Researcher: The site on this bacterial intradiol ring-cleavage dioxygenase domain-containing protein is mostly loops, where prolines and aromatic rings lie among charged side chains and exposed backbone. A nanobody has to cover the nonpolar parts without stranding polar groups away from water.

The target sequence is: MLRIATIIGALAVSFGASAQPSCGAPTPRDAEGPFYKAGAPLRASLAEAGTKAERLVLTGRVLARDCEPLPNALLDFWQADERGEYDNAGFRYRGQLRADAEGRYRVETVMPGLYPGRPRHIHVKVQGAAGGRVLTTQIYFGDSAAPARLVAKTGRGKGALQAAFDFVLQ

The starting nanobody is: EVQLQASGGGLVQPGGSLRLSCAASGITVRVAENSWYRQAPGKQREVVATINIKDKTYYQDSVEGRFTISRDMAKNTVYLQMNSLKPEDTAVYFCNAEILDPHGEEYWGQGTQVTVSS

Structure prediction before any mutation:
Amino acid sequence: MLRIATIIGALAVSFGASAQPSCGAPTPRDAEGPFYKAGAPLRASLAEAGTKAERLVLTGRVLARDCEPLPNALLDFWQADERGEYDNAGFRYRGQLRADAEGRYRVETVMPGLYPGRPRHIHVKVQGAAGGRVLTTQIYFGDSAAPARLVAKTGRGKGALQAAFDFVLQ
Amino acid sequence: EVQLQASGGGLVQPGGSLRLSCAASGITVRVAENSWYRQAPGKQREVVATINIKDKTYYQDSVEGRFTISRDMAKNTVYLQMNSLKPEDTAVYFCNAEILDPHGEEYWGQGTQVTVSS
């Protein structure tokens, strides 16, 4: 009885990253900042070819409040490079991609460096349907007191840092 | 508690200059990332200039070389010097401060109108 209750409690928590939303609670918004650029290329790899920077694979799902996956959701990412510098002249470390039929997304990038006064973070805009609301938020990596619902679950595997973060849209 | 008060807008001829001011209270501009945004009729708001906590500056391509963002720590004020003004610079201008701990908290001033016409 007590073991089953503990397992149920652990199962209620165990499959989200530390930032996995409770279904029915939208992912919190966060600041856009001054460096968003529209029109980033469609691609799932943001890292420069041949980079020696620490690689990061970011994965997750885009979900509705009722936990249904949102296929074809648009994700628009931007981040600083490994030195903490944004490319404002071009589109390095910027990219858009679509979630798959199960609402899954996968981004290959680098761990962003420290932009002055900020913890490590990746910016994102997420839209579940064409013409729908756009969630603007940031993903953090546990090197600050950022809200737990915006911190990706991290680990190491497959020769890279792994980060998991699910979005729950309104 | 936090207030950003933007001022200095007005009507100016093409080629003219204006200086916008953003007086801050409730925060110290030294510890903020400060930006100026503008919004022209029928267009989305866009960033014009940013100065970060290390005093590095960033400009929109269309204003680089004509506009200068700066800060006066003694007056707790952020400025936008706008030179060689063009009709396409006509917009409402807004100042923004972002406090960077633990995540971006933003504060916005009221807009100040800049109109460039002959």

Numbering sequentially along each chain, where do the two meet?

Modeller: The binder's CDR1 reaches target Y115, CDR2 covers target P34, F35 and P116, and CDR3 lies among target D30, R118, Y140 and their neighbours. All structures and binding changes here are computed predictions, unconfirmed by measurement.

Researcher: The first step makes three binder mutations: N to T at position 52, I to F at position 53 and H to R at position 103. What happens?

Modeller: In CDR2, N52 grazes target Y115 and P116, and I53 rests on P116. In CDR3, H103 hydrogen-bonds to target D30 and contacts Y140 and P147. Predicted affinity decreases sharply, and no reliable pose emerges. The cause could be any of the three, and the start remains the running best.

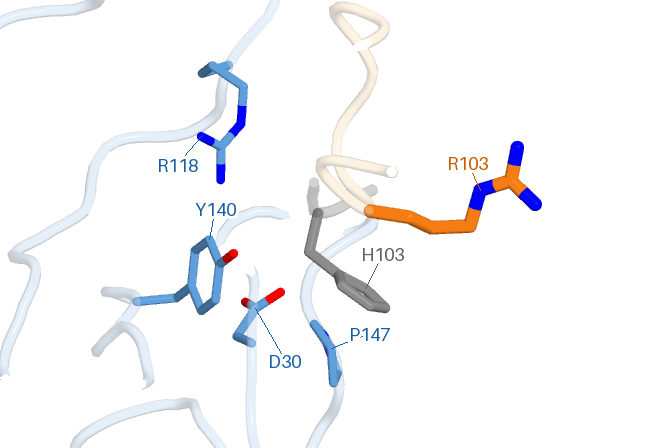
H to R at position 103, with the old side chain gray, the new one orange, and target D30, R118, Y140 and P147 blue. Throughout, dashed lines are the polar contacts of just the one model drawn; the discussion ignores those that don't recur across predictions.

Researcher: What about T to S at position 50?

Modeller: T50, in CDR2, sits against target P34. The modelled interaction gets much weaker, leaving the binder's placement uncertain. Serine lacks threonine's methyl group, which may be needed against the proline ring.

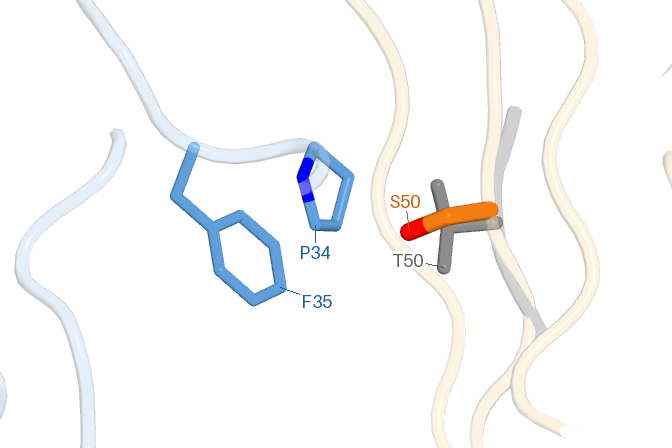
T to S at position 50, beside target P34 and F35.

Researcher: And E to L at position 33, E to V at position 98 and L to F at position 100?

Modeller: E33, in CDR1, hydrogen-bonds to target Y115. In CDR3, E98 skims target A31, G33 and P34, while L100 lies on G117 and R118. Predicted affinity increases, making this the running best.

L33 now meets target P34, V98 meets A31, and F100 meets R118, P119 and Y140. Binder N52 gains a hydrogen bond to target Y115, as does the binder's G104 backbone to target D30. Replacing charges with nonpolar contacts may help, but no single mutation can be credited.

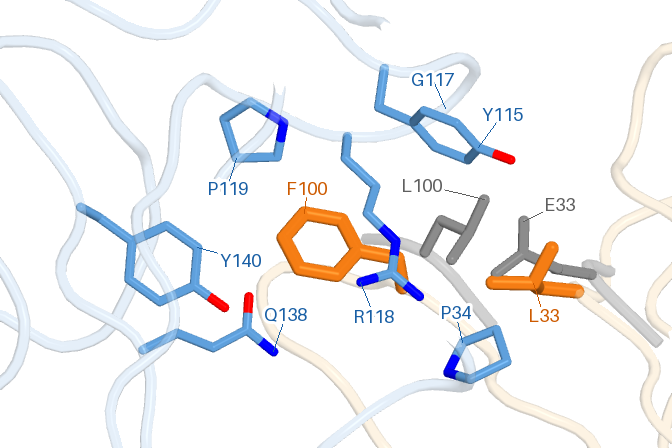
L to F at position 100 and E to L at position 33, with target P34, Y115, R118, P119 and Y140.

Researcher: What follows from L to D at position 33?

Modeller: L33 leans on target P34. With aspartate the modelled interaction gets stronger, and the mutation is kept. D33 touches and hydrogen-bonds to target Y115, taking over from binder N52. Binder F100 trades target R118 for A146, and the G104 backbone adds a bond to target Y140. A short carboxylate probably suits the tyrosine hydroxyl.

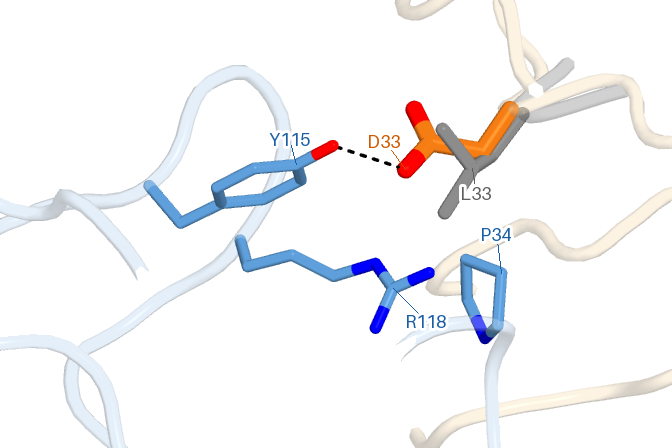
L to D at position 33, near target P34, Y115 and R118.

Researcher: How does E to S at position 106 fare?

Modeller: E106, in CDR3, rests against target A31. There is a large decrease in predicted affinity, with no dependable pose. Serine may be too short to cover that alanine, though the lost charge could also matter.

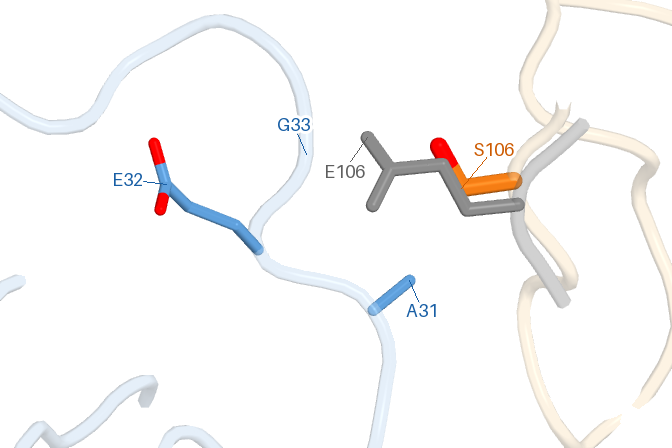
E to S at position 106, beside target A31, E32 and G33.

Researcher: And F to W at position 100?

Modeller: F100 contacts target P119, Y140 and A146. Tryptophan makes the modelled interaction far weaker. It lies on target A31, G33 and R118 instead, and binder G104 loses its backbone bonds to target A31 and Y140. The larger ring seems to disturb CDR3, outweighing a new salt bridge from binder K56 to target E85.

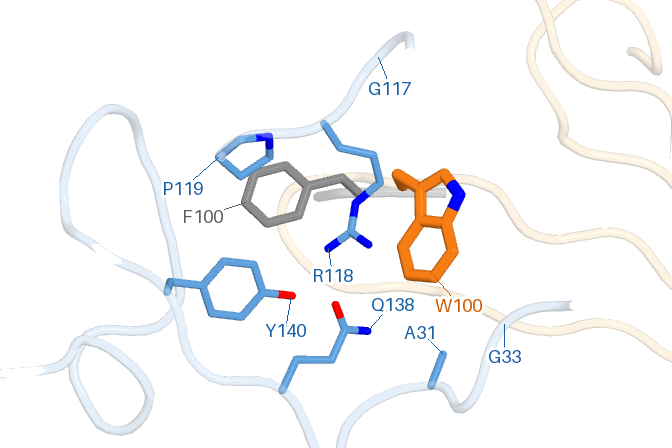
F to W at position 100, among target A31, G33, R118, P119 and Y140.

Researcher: Take D to L at position 33, T to D at position 50 and E to D at position 105.

Modeller: D33 bonds to target Y115, T50 covers P34, and E105 in CDR3 only brushes A31. Predicted affinity decreases steeply, and the pose is unresolved. Undoing the earlier gain at position 33 and putting a charge beside proline are both plausible causes.

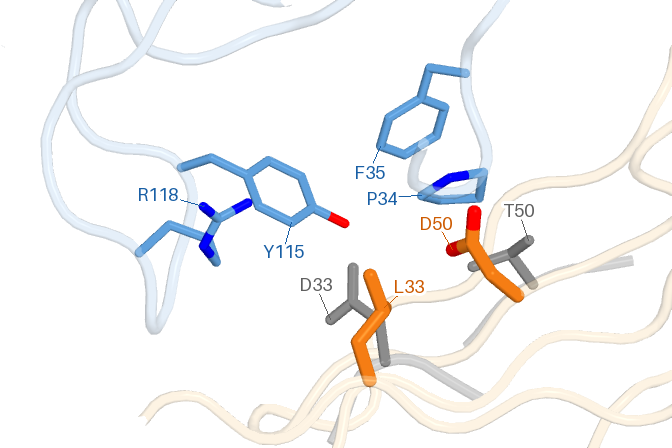
D to L at position 33 and T to D at position 50, with target P34, F35, Y115 and R118.

Researcher: What does D to G at position 33 do?

Modeller: It removes the side chain that engages target Y115. The modelled interaction becomes much weaker, without a trustworthy pose. Glycine offers neither aspartate's hydrogen bond nor leucine's nonpolar surface, which may explain the loss.

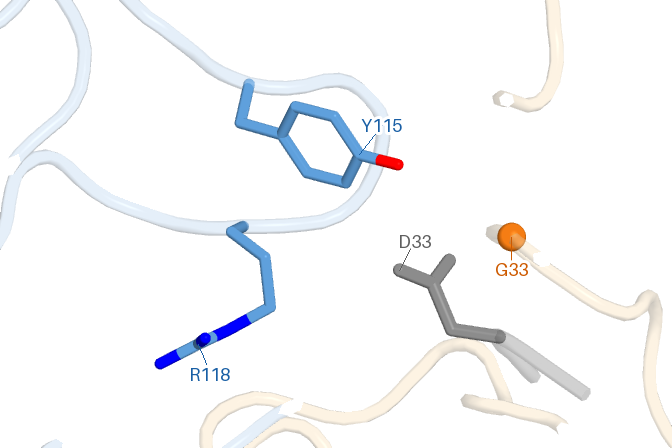
D to G at position 33, near target Y115 and R118.

Researcher: And G to I at position 104?

Modeller: G104, in CDR3, uses its backbone to hydrogen-bond with target D30, Y140 and the A31 backbone. Predicted affinity decreases greatly. Isoleucine contacts target A31 and R118, but binder H103 loses its bond to target D30, and binder F100 leaves target Y140 and A146. A side chain here probably prevents the loop's close approach.

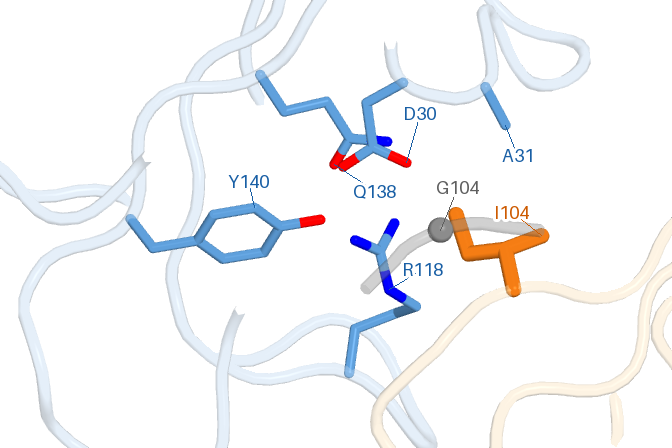
G to I at position 104, among target D30, A31, R118, Q138 and Y140.

Researcher: What of I to V at position 53, F to Y at position 100 and G to N at position 104?

Modeller: I53 covers target P116 and G117, F100 touches P119, Y140 and A146, and G104 makes those backbone bonds. The result is a far weaker modelled interaction. In a shifted pose, Y100 lies on target Y115, G117 and R118, V53 and N104 make only glancing contact, and binder H103 leaves target D30 and P147. The individual effects cannot be separated.

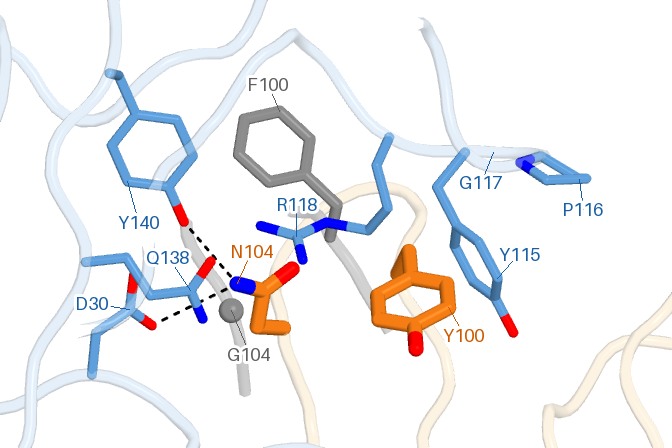
F to Y at position 100 and G to N at position 104, with target D30, Y115, G117, R118 and Y140.

Researcher: How about F to H at position 100?

Modeller: The phenyl ring again starts against target P119, Y140 and A146. Predicted affinity decreases markedly. The binder moves, H100 settles on target G117 and R118, and binder H103 and G104 lose their bonds to target D30 and, for G104, A31. This polar ring may favor a position that pulls the loop away.

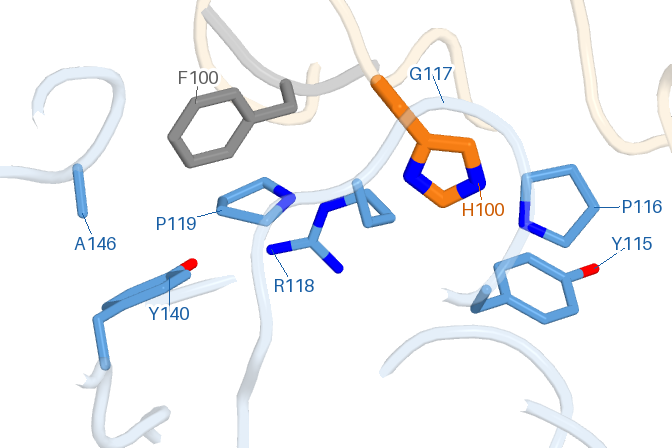
F to H at position 100, near target G117, R118, P119, Y140 and A146.

Researcher: Consider S to T at position 35, G to S at position 104 and E to S at position 106.

Modeller: S35, in CDR1, hardly reaches target P34. G104 bonds to target D30, A31 and Y140, and E106 rests on A31. The modelled interaction gets much weaker. S104 hydrogen-bonds to target Q138 in place of the former partners, while T35 and S106 make little contact. The mutation at position 106 is costly alone, so it probably contributes.

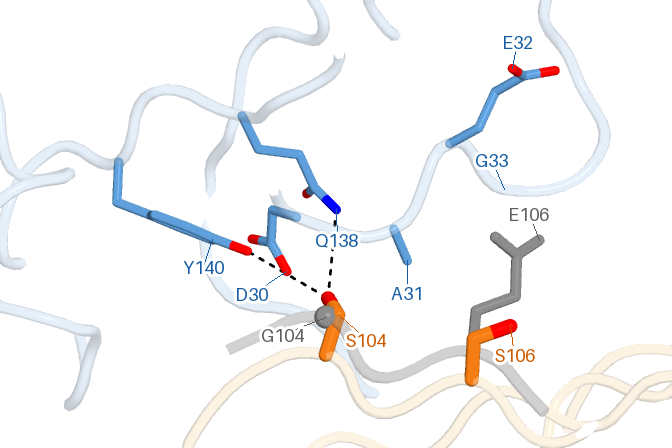
G to S at position 104 and E to S at position 106, with target D30, A31, Q138 and Y140.

Researcher: And F to G at position 100?

Modeller: That removes the ring lying on target P119, Y140 and A146. Predicted affinity increases, and this becomes the running best. The G100 backbone hydrogen-bonds to target R118, binder P102 gains contact with target A145, and binder H103 with target Y140 and A146. Glycine may let the loop seat itself in a way that more than repays the lost ring.

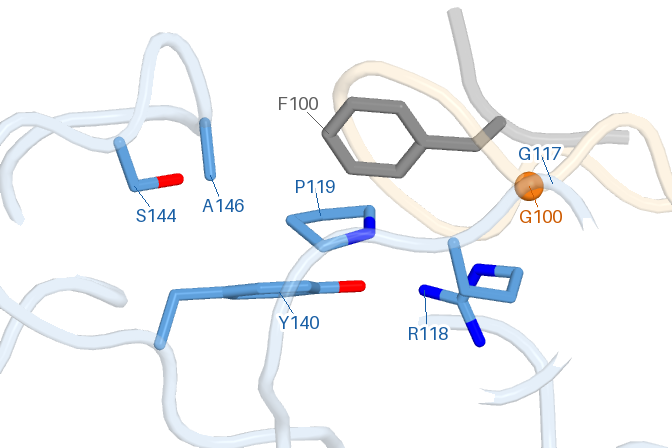
F to G at position 100, near target R118, P119, Y140 and A146.

Researcher: What comes of D to N at position 33, D to T at position 101 and P to S at position 102?

Modeller: D33 bonds to target Y115. In CDR3, D101 skirts target G117, R118 and P119, and P102 sits on A145. The modelled interaction gets weaker, though less drastically than in the earlier losses. N33 bonds to the target's P116 backbone instead, T101 and S102 scarcely touch the target, and binder G104 loses its bond to target A31. Losing proline's rigidity or aspartate's charge could contribute.

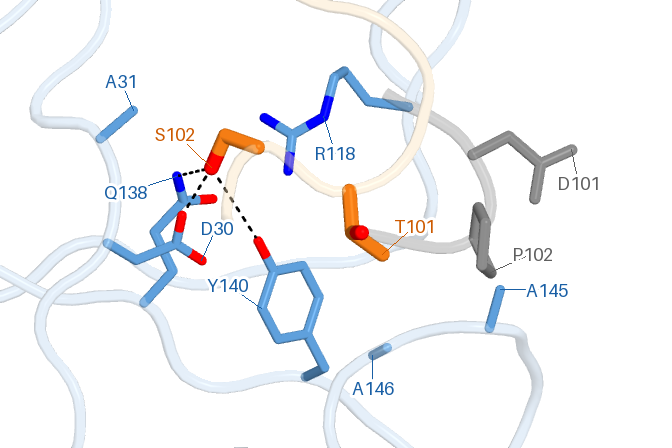
P to S at position 102 and D to T at position 101, with the old binder laid onto the new pose near target Y140 and A145.

Researcher: And G to D at position 104?

Modeller: Glycine's backbone still engages target D30, A31 and Y140. Predicted affinity decreases substantially. D104 forms a salt bridge with target R118 and a hydrogen bond to Q138, yet binder H103 lets go of target D30, and binder V98 of target A31. The charge pair apparently cannot make up for the disturbed loop.

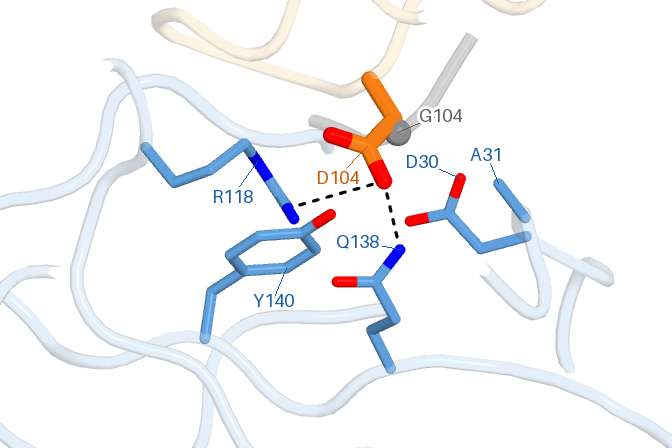
G to D at position 104, among target D30, A31, R118, Q138 and Y140.

Researcher: What about P to W at position 102?

Modeller: P102 rests on target A145. The modelled interaction ends up far weaker. Tryptophan spreads over target A145, A146 and P147, but the bonds from binder H103 to target D30 and binder G104 to target A31 disappear. Proline probably helps shape the loop for them.

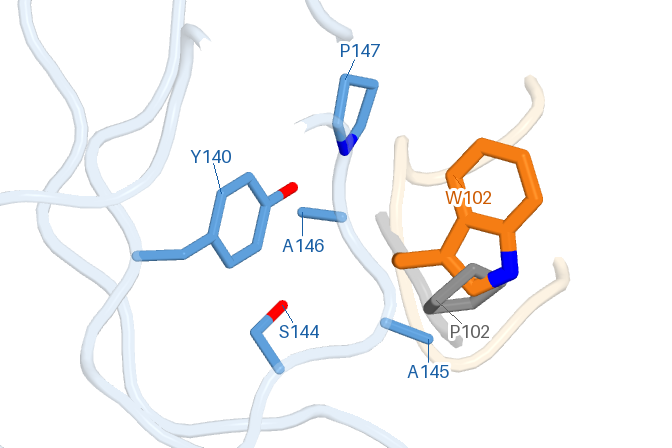
P to W at position 102, beside target Y140, A145, A146 and P147.

Researcher: And S to F at position 35, D to F at position 101 and G to H at position 104?

Modeller: S35 lightly touches target P34, D101 grazes G117 through P119, and G104 bonds to D30, A31 and Y140. Predicted affinity decreases heavily. No credible pose remains to explain why, although replacing G104 alone is costly in other steps.

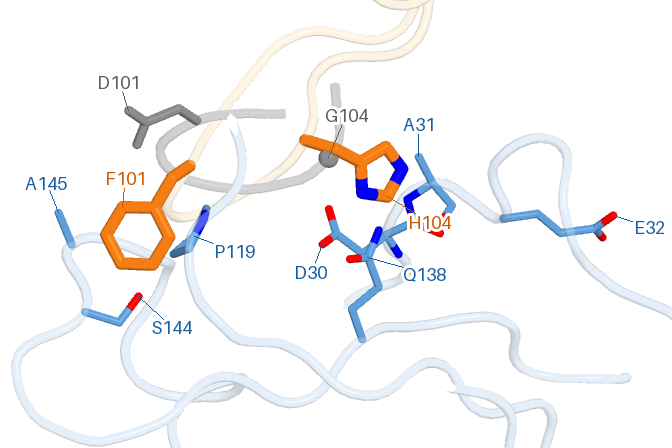
G to H at position 104 and D to F at position 101, with the variant laid onto the earlier pose near target D30, A31, P119 and A145.

Researcher: Which design is best overall?

Modeller: The one carrying D33, V98 and G100, whose predicted affinity is far higher than the start's.

Its sequence is: EVQLQASGGGLVQPGGSLRLSCAASGITVRVADNSWYRQAPGKQREVVATINIKDKTYYQDSVEGRFTISRDMAKNTVYLQMNSLKPEDTAVYFCNAVIGDPHGEEYWGQGTQVTVSS

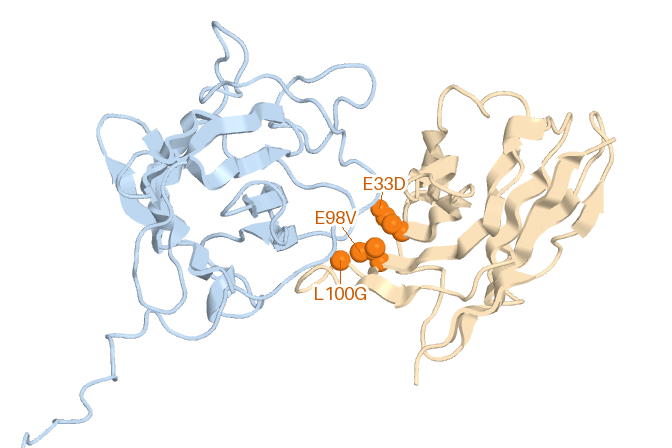
The whole final complex, with the target pale blue, the binder pale orange and side chains that differ from the start as orange spheres.

Researcher: So what does this target want from a binder?

Modeller: The predictions favor a closely seated CDR3 that bonds through its backbone, with glycine at position 100 facing target R118 and glycine at position 104 facing target D30, A31 and Y140. Between them, P102 rests on target A145, and H103 bonds to target D30 while contacting Y140, A146 and P147.

Around that loop, they favor a short hydrogen-bond acceptor, D33, for target Y115, the methyl-bearing T50 for target P34, and V98 and E106 to cover target A31. Binder I53 and K54 on target P116, Y58 on F35, V47 on P34 and Y37 at the G33 backbone complete the interface, though none is tested alone.

They disfavor trimming position 50 or 106 to serine or position 33 to glycine, placing tryptophan at 100 or 102 or histidine at 100, and adding a side chain at 104. New contacts, even salt bridges, are not expected to help when they cost CDR3 its hydrogen bonds to target D30 and A31.